Researcher: The target is angio-associated migratory cell protein from Mesangiospermae, possibly a single domain of it.

Target sequence: MWKIGHGDWAKELPGHRDSVTCLAFSSDGKLLASGGFDGLIQVWDITLGSLKCTLEGPGGGIEWVRWHPRGYVVLAGSEDSTAWMWNGDKNVFLNMFSGHSSTVTCGDFTPDGKMVCTSSEDASLRIWNPRNGECVHVVRDHPYHTEGLTC

Starting binder: SSAAKMRLLNRIADPLNKQMKKLAGFVTSEDLLEIVPFAVEVYKKAEGKNEEELEEIFQEALPEIEKIFKKVRKRRN

Structure prediction before any mutation:
């Protein structure tokens, strides 16, 4: 089961190194993403029951995880005030959304998959272009917009 | 159908996420080793099922979810 050696046993350990906080199924149900306090996203293949890859980058714990409505793109929000996006199938970083000044508490793709929306403890909601990572709109102190997120 | 299967999986994900948030700090990577096989079983059972059968699968899944998190609660007490 466990192997002892230079980092080999760490590669044999499945899952997160700290508490697991969230999970979401891909749009076709074949992949499951889990997020943890360690800042990692684990992607599991549901058809095989095995760990597929680990997505890295965020400097703080993961608050939530989402999948793109039509592809294997993972979106996650972090306590480090950033949101991150990867190809969850290929383990490829795609973009980081930086601009919030506190924990990104909620986020998702728009239903058409063309934009990303996030909300934060900084009392703002931001809309991002996922292709280039740029913030295209900021809304502050408006509960109507935050009520539209599914968290 | 494929859409109905996804609605089932999303309905399953909701109580899992609620428990994980409620027990934040206590759910470990070892607990994922129980959650993932559970998710695999639900996915497999849902294949080819009509909506009535998917509802039965959901109702059967709820106590299994409770069993997983009951272990988490006991380990922390």

Modeller: All structures and binding outcomes here are computed predictions, not measurements.

Researcher: Before I put F26N on the order sheet, does it hurt binding to the target?

Modeller: Yes, predicted binding suffers badly. F26, in the loop between the binder's first two helices, only grazes target S19, and asparagine makes no lasting contact. Hydrogen bonds disappear elsewhere, from binder V27 to target S19 and from binder K21 to the backbone of target E63. The aromatic ring may help hold the loop in shape. The starting design remains the parent.

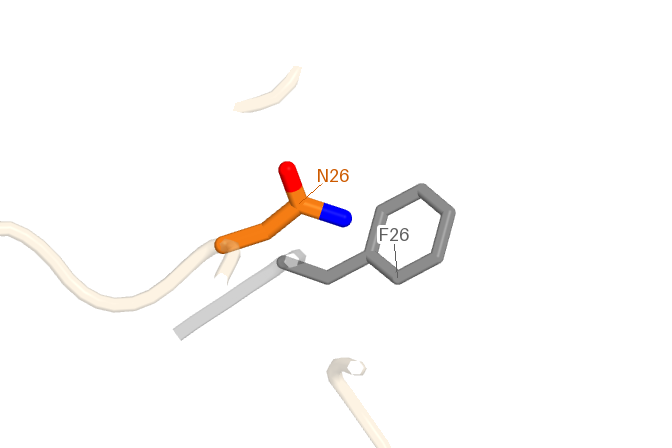
F26N, with no target residue near enough to draw; close-ups show the old side chain in gray, the new in orange and target residues in blue. Here and below, any dashes link polar atoms that lie close in one sampled model; the text goes by what most predictions agree on, which may be fewer bonds.

Researcher: Does binding get worse or better with A13M?

Modeller: Much worse, by the prediction. A13, in helix 1, rests against target F25, and methionine reaches target L23 as well. Helix 2 gains contacts with target W2, W9 and A10, but binder L16 loses target L23, and binder L9 and V36 lose target G29 and G49, respectively. The longer side chain probably disturbs a close fit, so alanine stays.

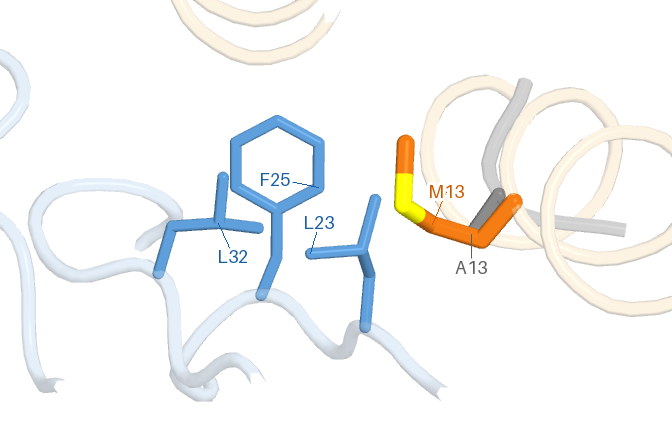
A13M with target L23, F25 and L32.

Researcher: Could S29K with A39E give the binder a tighter hold?

Modeller: No, a far looser one is predicted. Both positions are in helix 2, where S29 brushes target V20 and A39 meets target F25. The mutant has no reliable placement, so its contacts can't be read. A charge beside the F25 ring is plausibly costly, but either mutation could be responsible. Neither is kept.

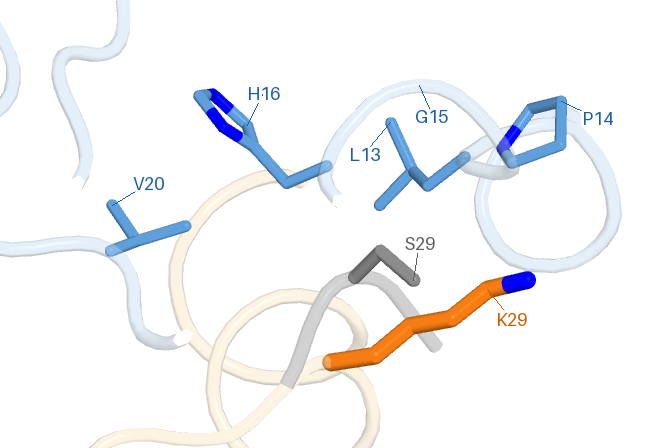
S29K with target L13, P14, G15, H16 and V20.

Researcher: In your opinion, does L32V push affinity up or down?

Modeller: Sharply down, in the model. Binder L32, in helix 2, lies against target V20, S34 and W44. Valine keeps V20 and W44 but no longer reaches S34. It is shorter and less comfortable in a helix, so it may fill this largely hydrophobic patch poorly. Leucine stays.

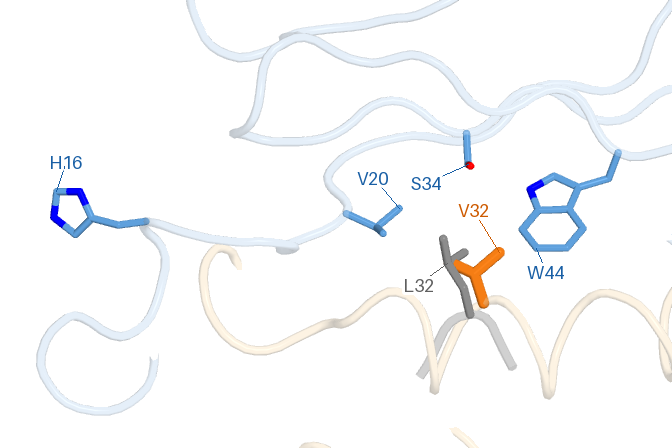
L32V with target H16, V20, S34 and W44.

Researcher: Does the design with M20L and A39L retain less affinity than the parent?

Modeller: No, it is predicted to hold more, and it becomes the parent. In helix 1, leucine 20 covers the same target stretch as methionine, V20 through L23. Leucine 39 keeps alanine's contact with target F25 and extends to target L32, although binder L9 loses target G29. Fuller hydrophobic packing at 39 is a plausible reason, but this design doesn't separate the mutations.

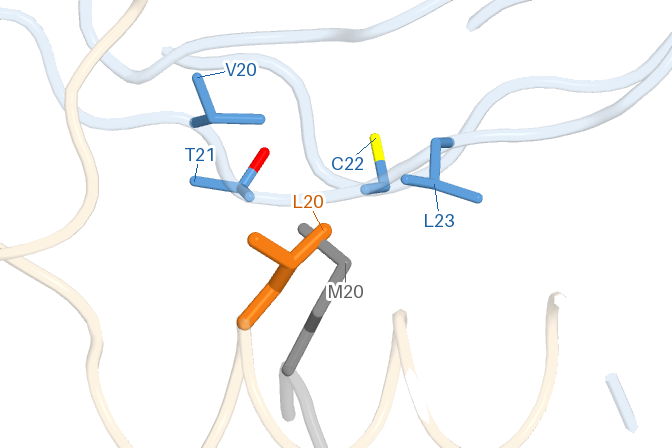
M20L with target V20, T21, C22 and L23.

Researcher: Would ordering L33V cost me any binding?

Modeller: Yes, predicted binding suffers. L33, in helix 2, leans on target W44, whereas valine has no steady partner. The hydrogen bonds that binder S29 makes to target D18 in this parent also vanish. Leucine's length seems necessary to reach the tryptophan, so it stays.

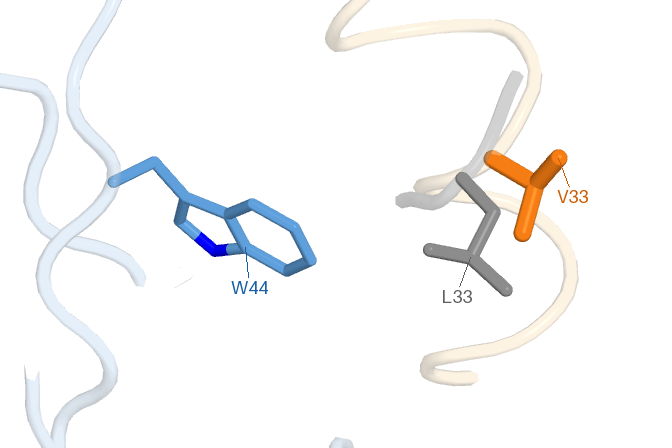
L33V with target W44.

Researcher: Can you tell me whether binding gets worse or better with E30I?

Modeller: Most likely neither, as modelled. E30, in helix 2, only skims target K11, and isoleucine makes no lasting contact. The glutamate apparently gains little from that opposite charge, and a hydrophobic replacement finds nothing to grip. The parent is unchanged.

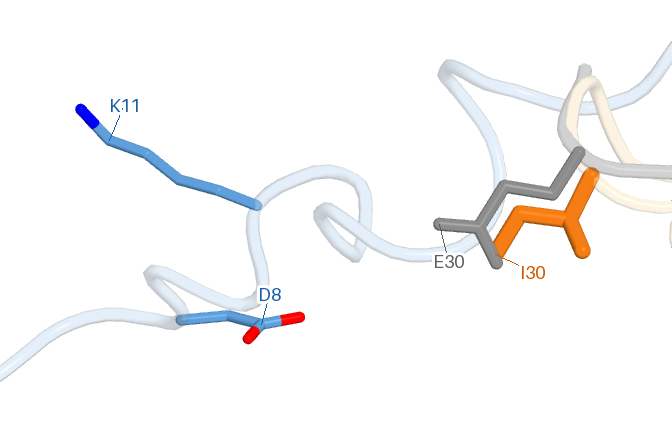
E30I with target D8 and K11.

Researcher: Could L9N with S29A tighten the hold?

Modeller: No, the predicted hold is far looser. In helix 1, asparagine 9 keeps leucine's contact with target F25 and adds a hydrogen bond to its backbone. Alanine 29 gives up serine's bonds to target D18 and touches target G15 instead. The whole binder shifts: helix 2 picks up target W9 and A10, while binder M6 loses target D28 and G29, and binder V36 loses target G49. Either mutation might drive that shift, and both are dropped.

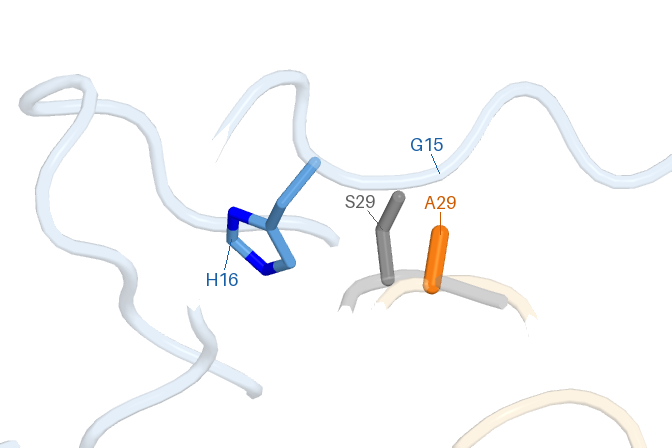
S29A with target G15 and H16, the old binder overlaid on the new pose.

Researcher: Which way does P15V push affinity?

Modeller: Up, according to the prediction, making this the new parent. Neither proline nor valine at this helix 1 position has a steady target contact, and binder S29 even loses a backbone hydrogen bond to target D18. The contacts don't explain the gain. Proline lacks the backbone NH that a helix needs, so replacing it may steady helix 1.

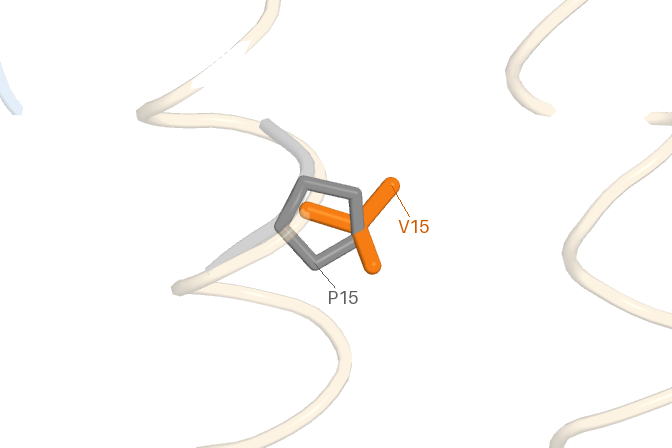
P15V, with no target residue near enough to draw.

Researcher: Does the design with T28H and V36E retain less affinity than the parent?

Modeller: Yes, far less is predicted. T28, in the binder's loop, lightly touches target D18, S19 and V20, while histidine brushes only S19. V36, in helix 2, sits against target W44 and G49. Glutamate keeps only W44, and binder L32 loses its own contact with that tryptophan. I suspect the charge in a hydrophobic patch, though histidine may contribute. Neither carries forward.

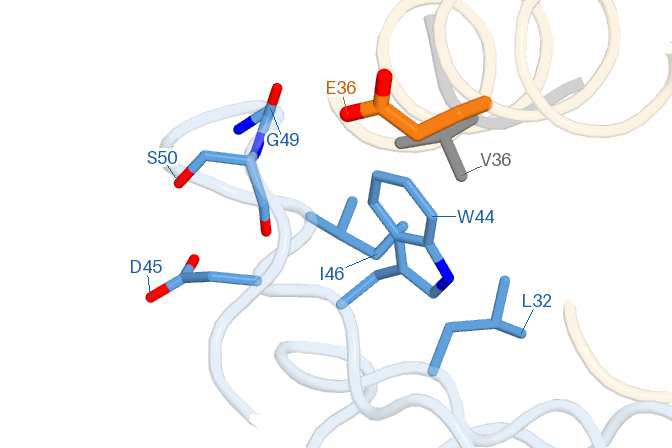
V36E with target L32, W44, D45, I46, G49 and S50.

Researcher: If V40A with Y43R goes on the order sheet, does binding suffer?

Modeller: No, the pair is predicted to be essentially neutral. Both lie late in helix 2. Alanine 40 still meets target I46, as valine does. Y43 spans target G29, K30, I46 and T47, whereas arginine keeps G29 and I46 and adds a hydrogen bond to the G29 backbone. That bond may offset the lost packing. The parent stands.

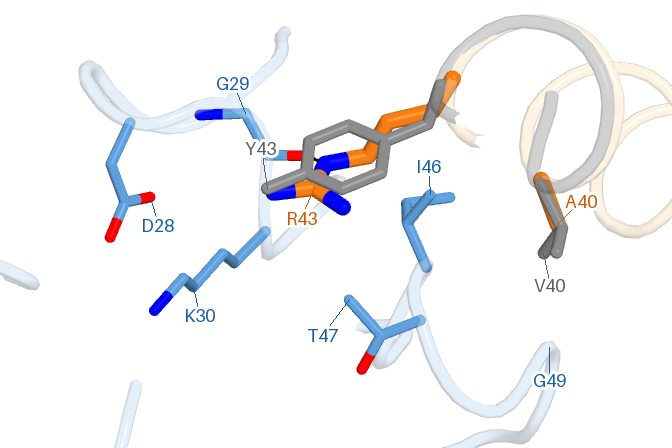
Y43R and V40A with target D28, G29, K30, I46, T47 and G49.

Researcher: Is binding worse or better with L32F?

Modeller: Probably neither, by the prediction. In this parent, binder L32 contacts target V20 and W44. Phenylalanine keeps both and adds target L23, L32 and S34. Given the valine result, this site seems to need at least leucine's reach, while further bulk merely fits. Leucine stays.

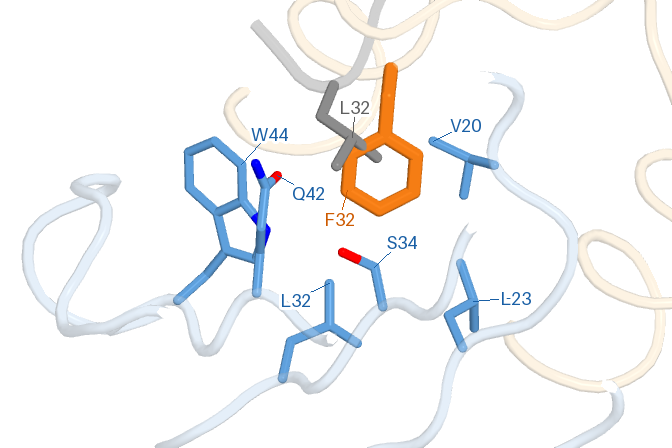
L32F with target V20, L23, L32, S34, Q42 and W44.

Researcher: Could L20F give a tighter hold?

Modeller: No, the modelled hold stays similar. Phenylalanine lies along target V20, T21, C22 and L23, just as leucine does. The surface seems open enough to accept a ring without rewarding it, so the parent keeps leucine.

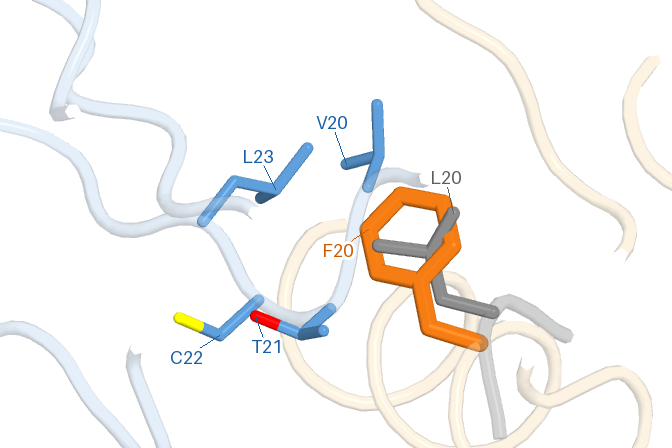
L20F with target V20, T21, C22 and L23.

Researcher: Does going back to methionine, L20M, move affinity up or down?

Modeller: In neither direction, the model suggests, and leucine stays. Methionine covers the same stretch, target V20 through L23. Since undoing M20L costs nothing evident, A39L probably supplied the earlier gain, though this comparison is made with P15V present.

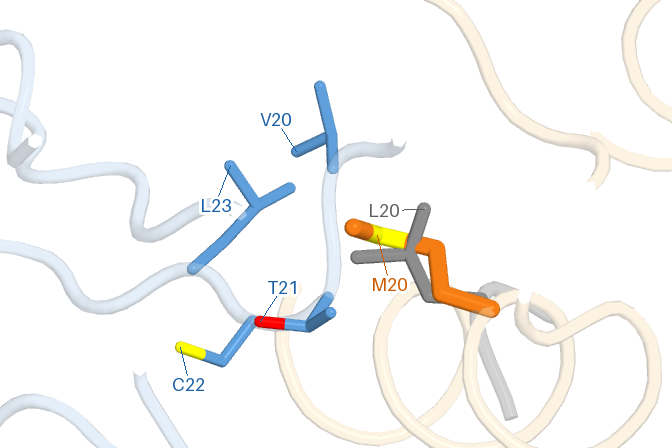
L20M with target V20, T21, C22 and L23.

Researcher: Does L20A with S29D retain less affinity than the parent?

Modeller: Yes, it is predicted to retain less. Alanine 20 abandons leucine's packing and only grazes target V20, although binder V27 now settles against that residue. S29 only lightly touches target D18, V20 and Q42 in this parent. Aspartate hydrogen-bonds to Q42 but puts its negative charge against D18. Lost packing and charge repulsion could each explain the decline, and neither mutation is kept.

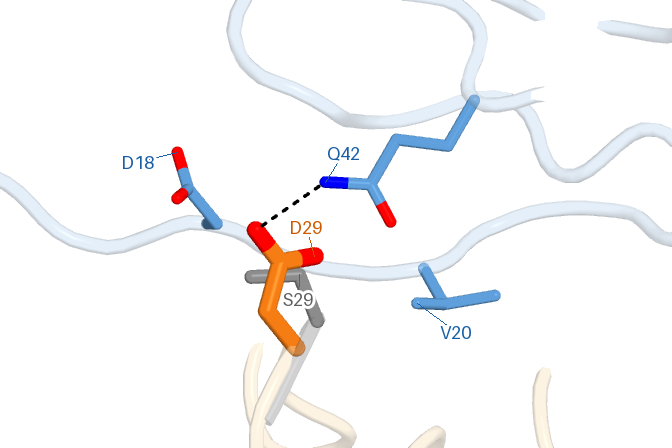
S29D with target D18, V20 and Q42.

Researcher: Before I order L9Q with L16S, does that pair hurt binding?

Modeller: Yes, predicted binding is weaker. Glutamine 9 keeps leucine's contact with target F25 and reaches target G29, hydrogen-bonding to its backbone. Further along helix 1, L16 rests on target L23, which serine hardly reaches. Binder S29 regains a backbone bond to target D18. The added bonds seem not to repay the lost hydrophobic surface, though I can't divide the cost between the mutations. The parent keeps both leucines.

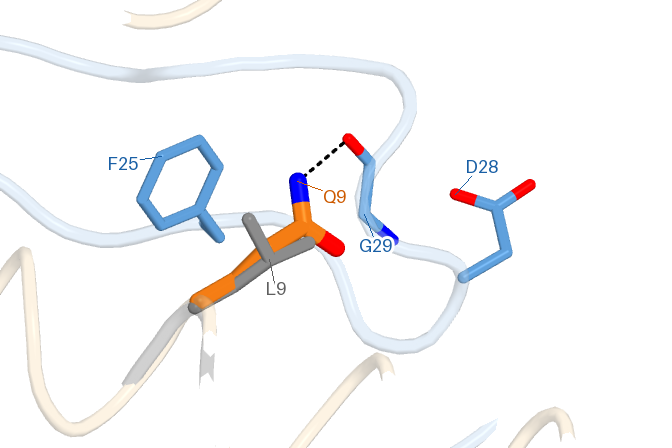
L9Q with target F25, D28 and G29.

Researcher: Which design is best overall?

Modeller: The one carrying P15V, M20L and A39L. It is predicted to bind far better than the starting binder, with a confidently modelled interface.

Final sequence: SSAAKMRLLNRIADVLNKQLKKLAGFVTSEDLLEIVPFLVEVYKKAEGKNEEELEEIFQEALPEIEKIFKKVRKRRN

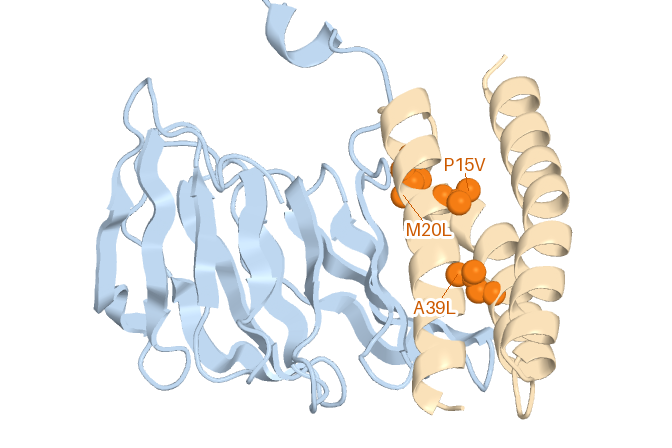
The final complex, with the target pale blue, the binder pale orange and side chains that differ from the start as orange spheres.

Researcher: What does this target want from a binder?

Modeller: The predictions favor hydrophobic side chains of the right size along target V20 through F25 and around target L32, W44 and I46.

On binder helix 1, they favor a small alanine at 13 against target F25, and leucine, methionine or phenylalanine at 20. Leucines at 9 and 16 look worth keeping, though they change only in paired mutations. On helix 2, they favor leucine or phenylalanine at 32, leucine at 33 and valine at 36, all around target W44, with leucine at 39 reaching target F25 and L32. Binder position 30 tolerates isoleucine, and 40 and 43 accept alanine and arginine together.

At the margins, binder M6 covers target S27 through G29, and binder N17 hydrogen-bonds to the backbone of target L23. The backbone of binder G25 and V27 bonds to target S19, with V27 also pairing with target V20. Away from direct contact, the predictions prefer phenylalanine to asparagine at binder 26, and valine to proline at 15.

They argue against bulk at binder 13 and against shortening 32 or 33. Less certainly, since the evidence comes from paired mutations, they disfavor a tiny side chain at 20, charges at 36 or 39, and an acid facing target D18. Extra contacts alone don't ensure better predicted binding, especially when the existing hydrophobic fit is disturbed.